Mutating a minibinder against PraB

The target was PraB, a protein activator of alkane oxidation from an unclassified Stenotrophomonas: MKVMGMHHLGMSLVAVGLLASGIAHASGLTPVDSVFEGMGAIKLSAGPYSGTCSVTLFGDIDPAGAGKIDGDVSEFSGTSRGCAVIRGSGSWAVLPTSATTLEIRDVRVNGPFGVYCSGTLDGTLIGGRLSLTGKLDSNVGLPCGIDGILETTPEVGISWP

The starting design was an 85-residue helical minibinder: MLTREERKKEQQEKFEMIEALEEQIAAFMVNDGLTLEEAIEAVLEQVKKQGNEKLIKFVTEFKNLEEDDSEFYNQAVANYIKRKQ

The site mixed hydrophobic patches with charged side chains. Binder helix 1 ran from target F58 and V73, with their acidic neighbors, past V85 and R87 to F113. Helices 2 and 3 met the target loop around R81, and helix 4 lay against target Y49, P112 and F113. All complexes here were modeled, and all outcomes were predicted from them, not measured. Each step mutated the parent, meaning the best binder so far.

The first step combined Q11L, I18L and E67R, and was predicted to impair binding. In helix 1, L11 kept target V73 and added E75, while L18 kept target V85 but lost R87. In helix 3, R67 placed a positive charge near target R81, which the glutamate had only grazed. Repulsion may have contributed, although no mutation was isolated.

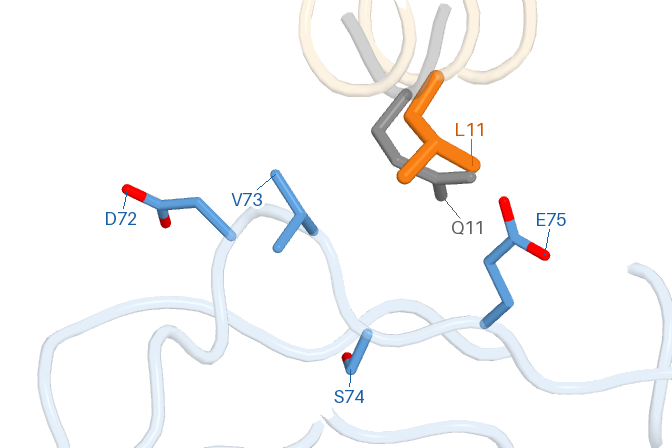
Q11L beside target D72, V73, S74 and E75, with the old side chain gray, the new one orange and target residues blue. The close-ups each come from a single predicted structure, whose polar contacts are dashed; the description keeps to bonds found in a majority of the models.

L65A, made alone, came out behind in the prediction. The helix 3 leucine had rested against target T79, S80 and R81, whereas alanine reached only R81. Binder Y73 also lost target V85, and binder Q75 its hydrogen bond to target Y49. A methyl group was probably too small to support this loop.

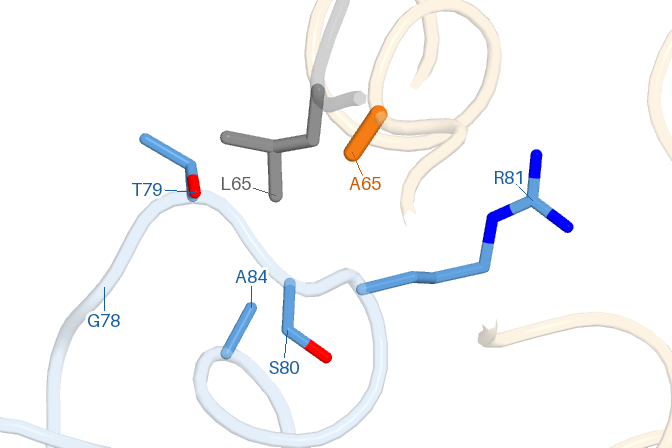
L65A with target G78, T79, S80, R81 and A84.

I18V was predicted to be tolerated, with no gain, so the parent stayed. The shorter side chain held target V85 but no longer reached R87. Nearby, binder F15 picked up target V85 and I86, which may have compensated.

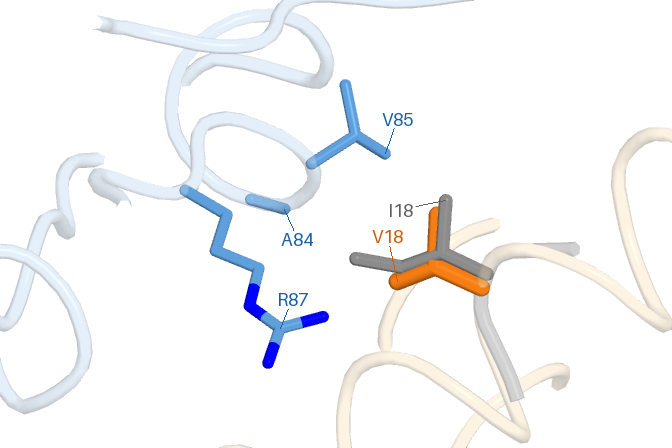
I18V with target A84, V85 and R87.

Together, R7L, K14E and D69L left predicted binding about the same and were not kept. L7 gave up a salt bridge to target E75, and E14 exchanged a hydrogen bond to the target F76 backbone for a salt bridge with R87. Binder loop position 69, previously without a steady partner, now met target P48 and Y49. The binder shifted, and gains apparently offset losses.

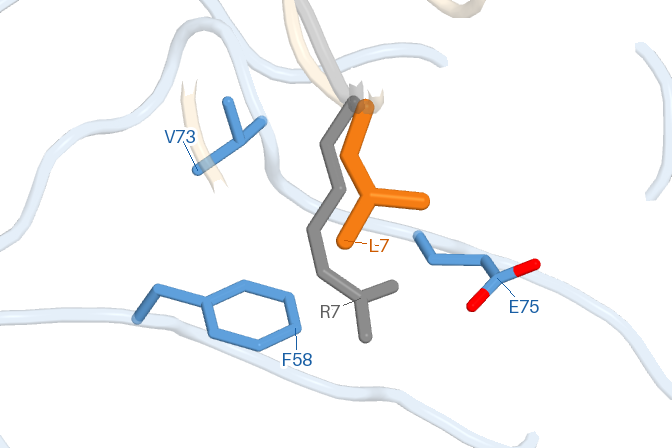
R7L with target F58, V73 and E75.

The combination of R4P, L65A and Y80L was predicted to be severely damaging. Proline at binder position 4 lost the arginine's salt bridges to target D60 and D70 and its packing against F58 and V73. A65 again reached only target R81, while L80 still touched target F113. Since L65A alone had cost less, one or both of the other mutations probably added to the harm.

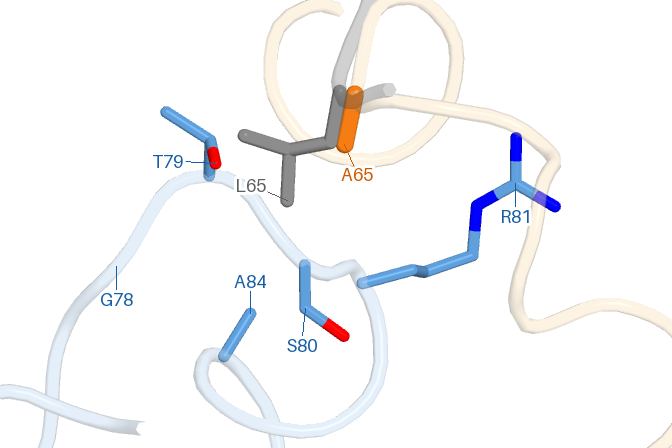
L65A near target T79, S80 and R81.

F15S was predicted to improve binding, and this design became the parent. The helix 1 phenylalanine had leaned on target R87, which serine scarcely reached. No new contact explained the gain, though a small polar group may have suited that charged neighbor better than a bulky ring.

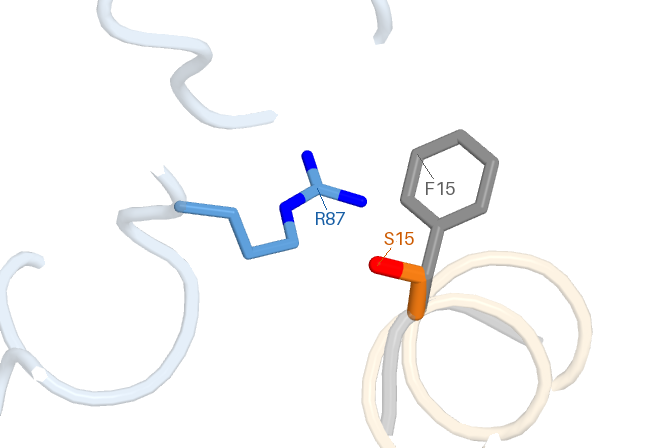
F15S with target R87.

R4M, L65F and Y80F were jointly predicted to diminish binding. M4 lay against target F58 but could not form the salt bridges to D60 and D70. As the binder shifted, F65 left target T79, S80 and R81 for Y49, G82, V85 and P112, while F80 stayed on target F113. The new hydrophobic packing seemingly did not repay the lost charge pairs, which included binder E37 with target R81.

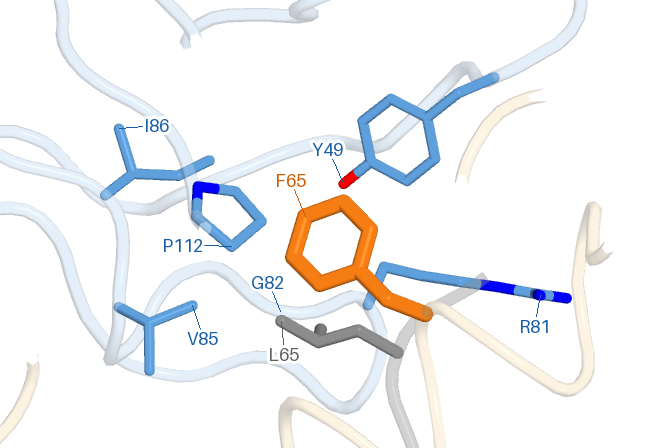
L65F with target Y49, R81, G82, V85 and P112, the old binder overlaid on the new pose.

Q11E made little difference to the prediction and was set aside. Glutamate packed against target V73 as glutamine had. Its charge sat near target E75 at no evident cost, suggesting that the position could accommodate some repulsion.

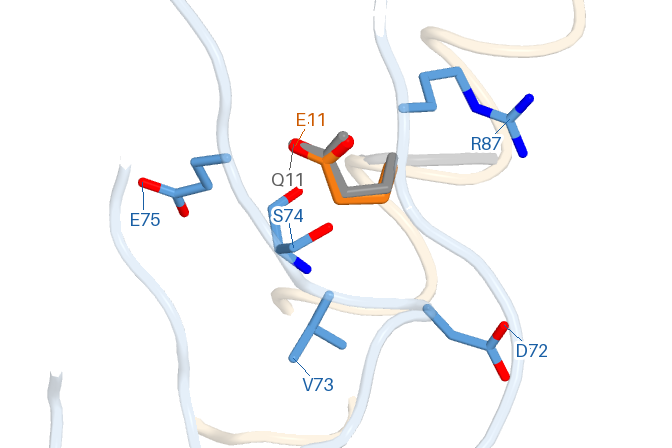
Q11E with target D72, V73, S74, E75 and R87.

With E37Q, the design came out level in the prediction, and the parent was retained. The salt bridge from helix 2 to target R81 became a hydrogen bond, so a neutral amide appeared to be an adequate partner for that arginine.

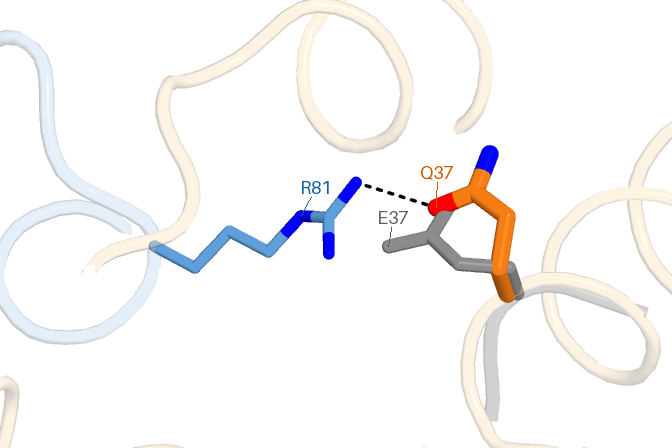
E37Q with target R81.

The charge reversal E66K was predicted to be tolerated but was not carried forward. Binder position 66 lost its backbone hydrogen bond to target T79, and the binder moved, breaking salt bridges to target D70 and R81. In possible compensation, binder K14 bonded to the backbone of target A84 and I86, and binder F58 met target V85.

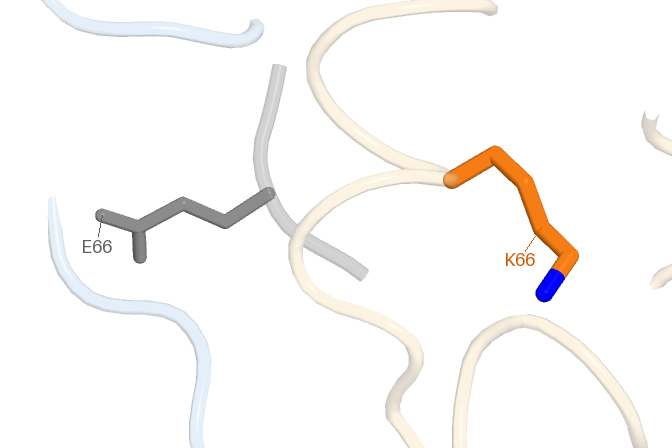
E66K, with the old binder overlaid on the new pose and no target residue near enough to draw.

The step combining I18R, E37W and F62D came out far behind in the prediction. R18 kept target V85 but lost R87, and W37 gave up the salt bridge to target R81. Binder F62 had covered target R81 and V85 and bonded to R81 through its backbone, whereas aspartate made no lasting contact in the shifted complex. Putting charges in place of hydrophobic groups around V85 was a likely cause, though the mutations were not separated.

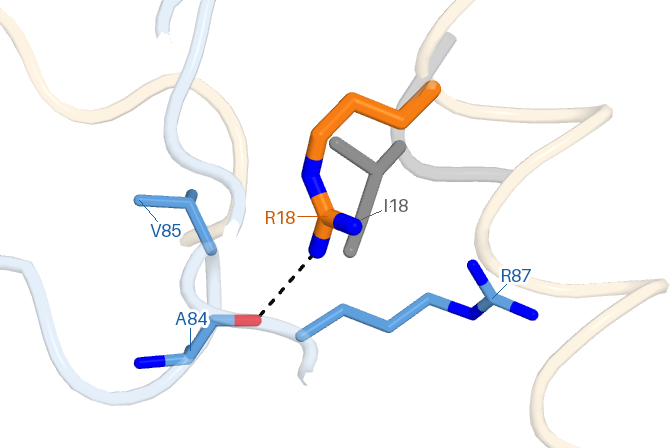
I18R with target A84, V85 and R87.

I18V, L65E and S70P together were predicted to impair binding. In a shifted pose, V18 touched target R87 but not V85, and E65 lost target T79 and S80 while keeping R81 and bonding to the G82 backbone. P70, like the serine before it, had no steady target partner. Because I18V had been tolerated earlier, the lost leucine or a proline in helix 4 seemed the likelier cause.

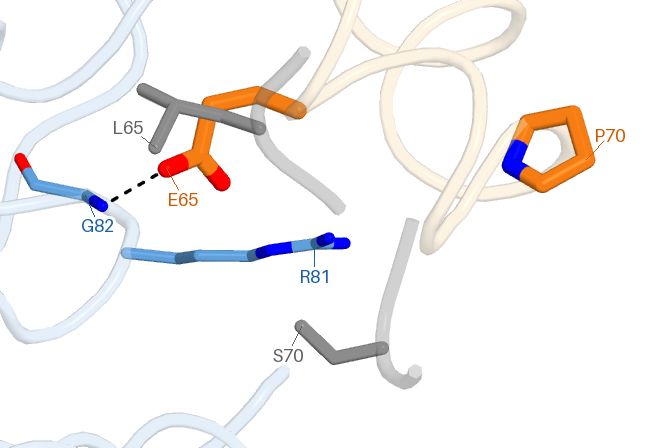
L65E and S70P with target R81 and G82, the old binder overlaid on the new pose.

L65A, now made on the parent carrying F15S, was again predicted to be damaging. Contact with target T79 and S80 disappeared, and helix 4 lost contacts with target V85 and Y49. The repetition suggested that this leucine also helped seat the neighboring helix.

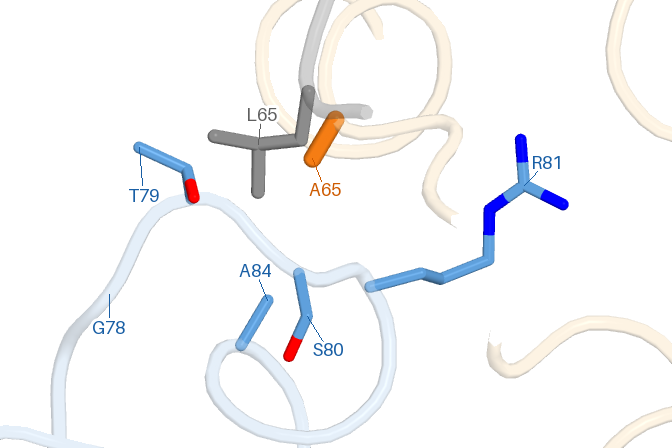
L65A beside target G78, T79, S80, R81 and A84.

Q75K left predicted binding essentially unchanged and was not adopted. The helix 4 lysine still lay against target Y49 but lacked the glutamine's hydrogen bond to it. That bond therefore seemed dispensable, and its loss was unlikely to explain the cost of L65A.

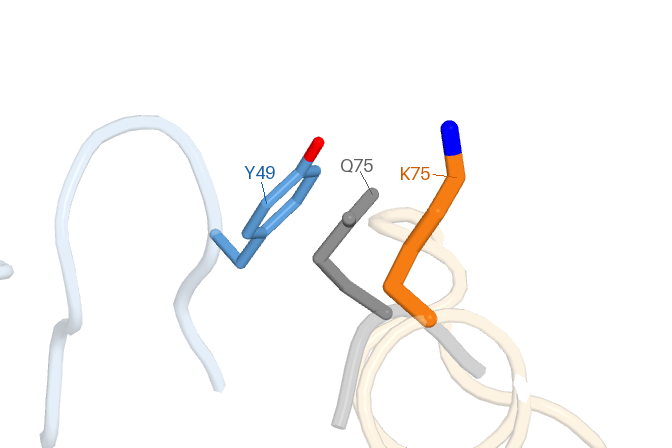
Q75K with target Y49.

E22D, Y73L and N79Q were predicted to boost binding, and all joined F15S in the new parent. D22 let go of target P112 but kept its packing and backbone hydrogen bond with F113. L73 retained target P112 and F113 while releasing R81, G82 and V85, and Q79 made a new contact with target V140. The binder settled differently, with its K14 bonding to the backbone of target A84 and I86. Those bonds had also appeared in steps that brought no gain, so they were not a sufficient explanation, and no single mutation could be credited.

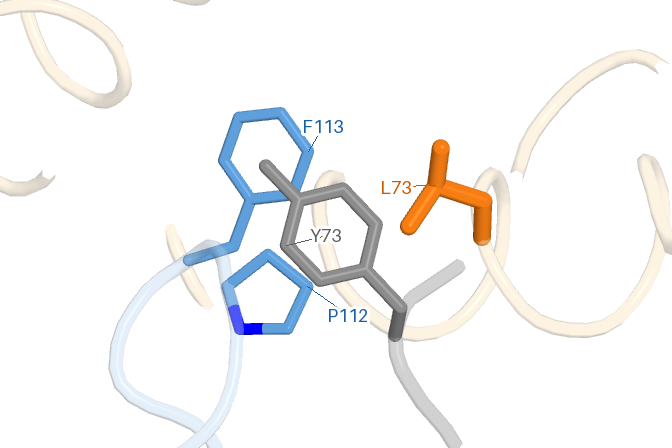
Y73L with target P112 and F113, the old binder overlaid on the new pose.

F72G came out behind this parent in the prediction. The helix 4 ring had covered target A46 and L142, while glycine only brushed target P48, and binder A76 lost target F113. Both the missing hydrophobic surface and glycine's low helix propensity may have mattered.

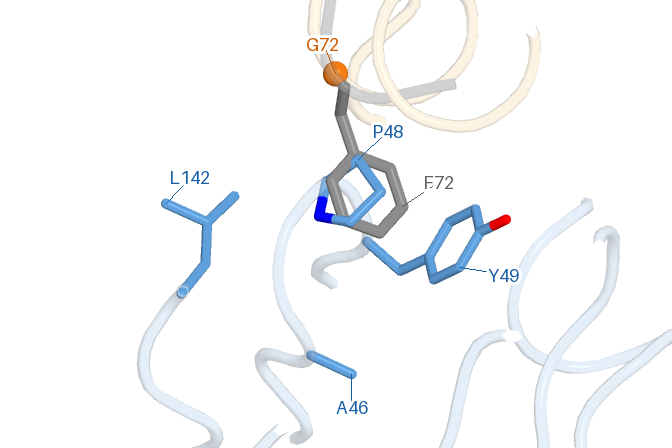
F72G with target A46, P48, Y49 and L142.

F62W, L73V and Q75L were predicted to diminish binding as a set. W62 kept target V85 but left P112 and F113 for R81. The valine at binder position 73 also lost target P112 and F113, while L75 preserved the contact with target L142. Uncovering the P112 and F113 patch was the most plausible cost.

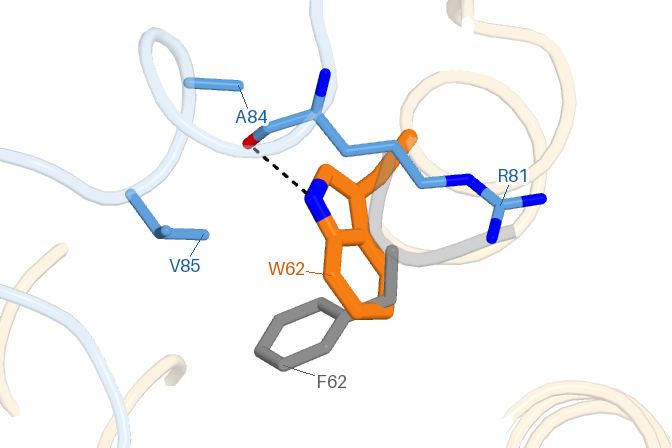
F62W with target R81, A84 and V85, the old binder overlaid on the new pose.

A76L was predicted to impair binding. The helix 4 alanine had sat against target F113, whereas leucine met target V115 instead. Binder L36 also lost F113, and binder K14 returned to the target F76 backbone. The larger side chain probably disturbed the close fit around F113.

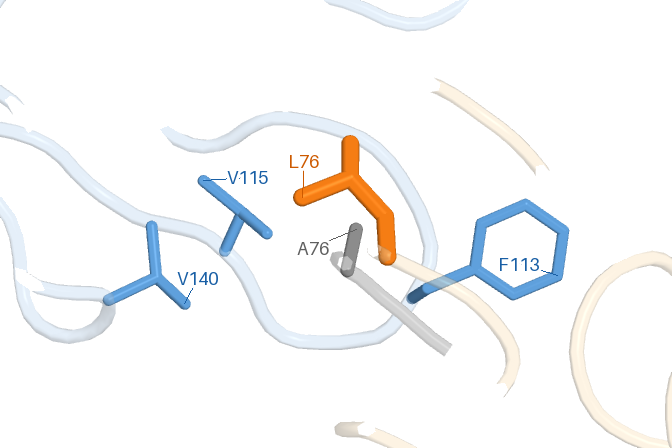
A76L with target F113, V115 and V140.

The best design overall carried F15S, E22D, Y73L and N79Q, and came out ahead of the start with a confidently predicted interface: MLTREERKKEQQEKSEMIEALDEQIAAFMVNDGLTLEEAIEAVLEQVKKQGNEKLIKFVTEFKNLEEDDSEFLNQAVAQYIKRKQ

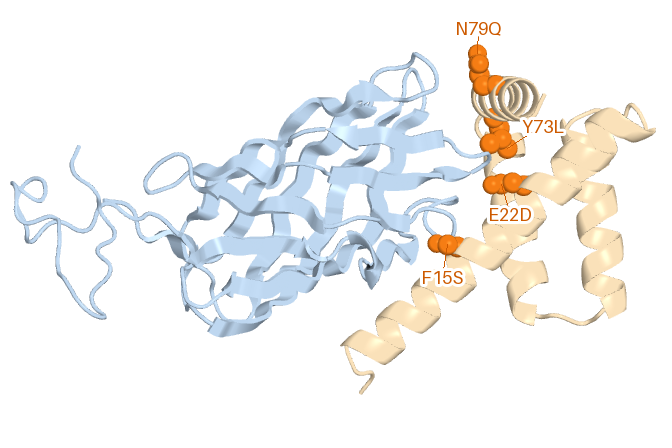
The final complex, with the target pale blue, the binder pale orange and side chains changed from the start as orange spheres.

The predictions favored a binder that surrounded target V85, P112 and F113 with well-fitted hydrophobic side chains. In the best design these included binder I18, I25, L36, F58, F62, L73, V77 and Y80, with a small alanine at 76, while binder D22 and R83 bonded to the F113 backbone. They also favored leucine at binder position 65, phenylalanine over glycine at 72, and serine over phenylalanine at 15. D22, L73 and Q79 were supported only as a group.

Around this center, the modeled charges were complementary: binder R4, R7 and K8 paired with target D60, E75 and D72, and binder E67 and D68 with target R81. Binder positions 11, 37, 66 and 75 accepted the polar replacements tried singly, and 18 accepted valine. The predictions argued against cutting back binder L65 or F72 and against enlarging A76. Less certainly, since these mutations came in combinations, they also disfavored replacing binder R4, putting charges at 18 and 62, and setting a positive side chain beside target R81.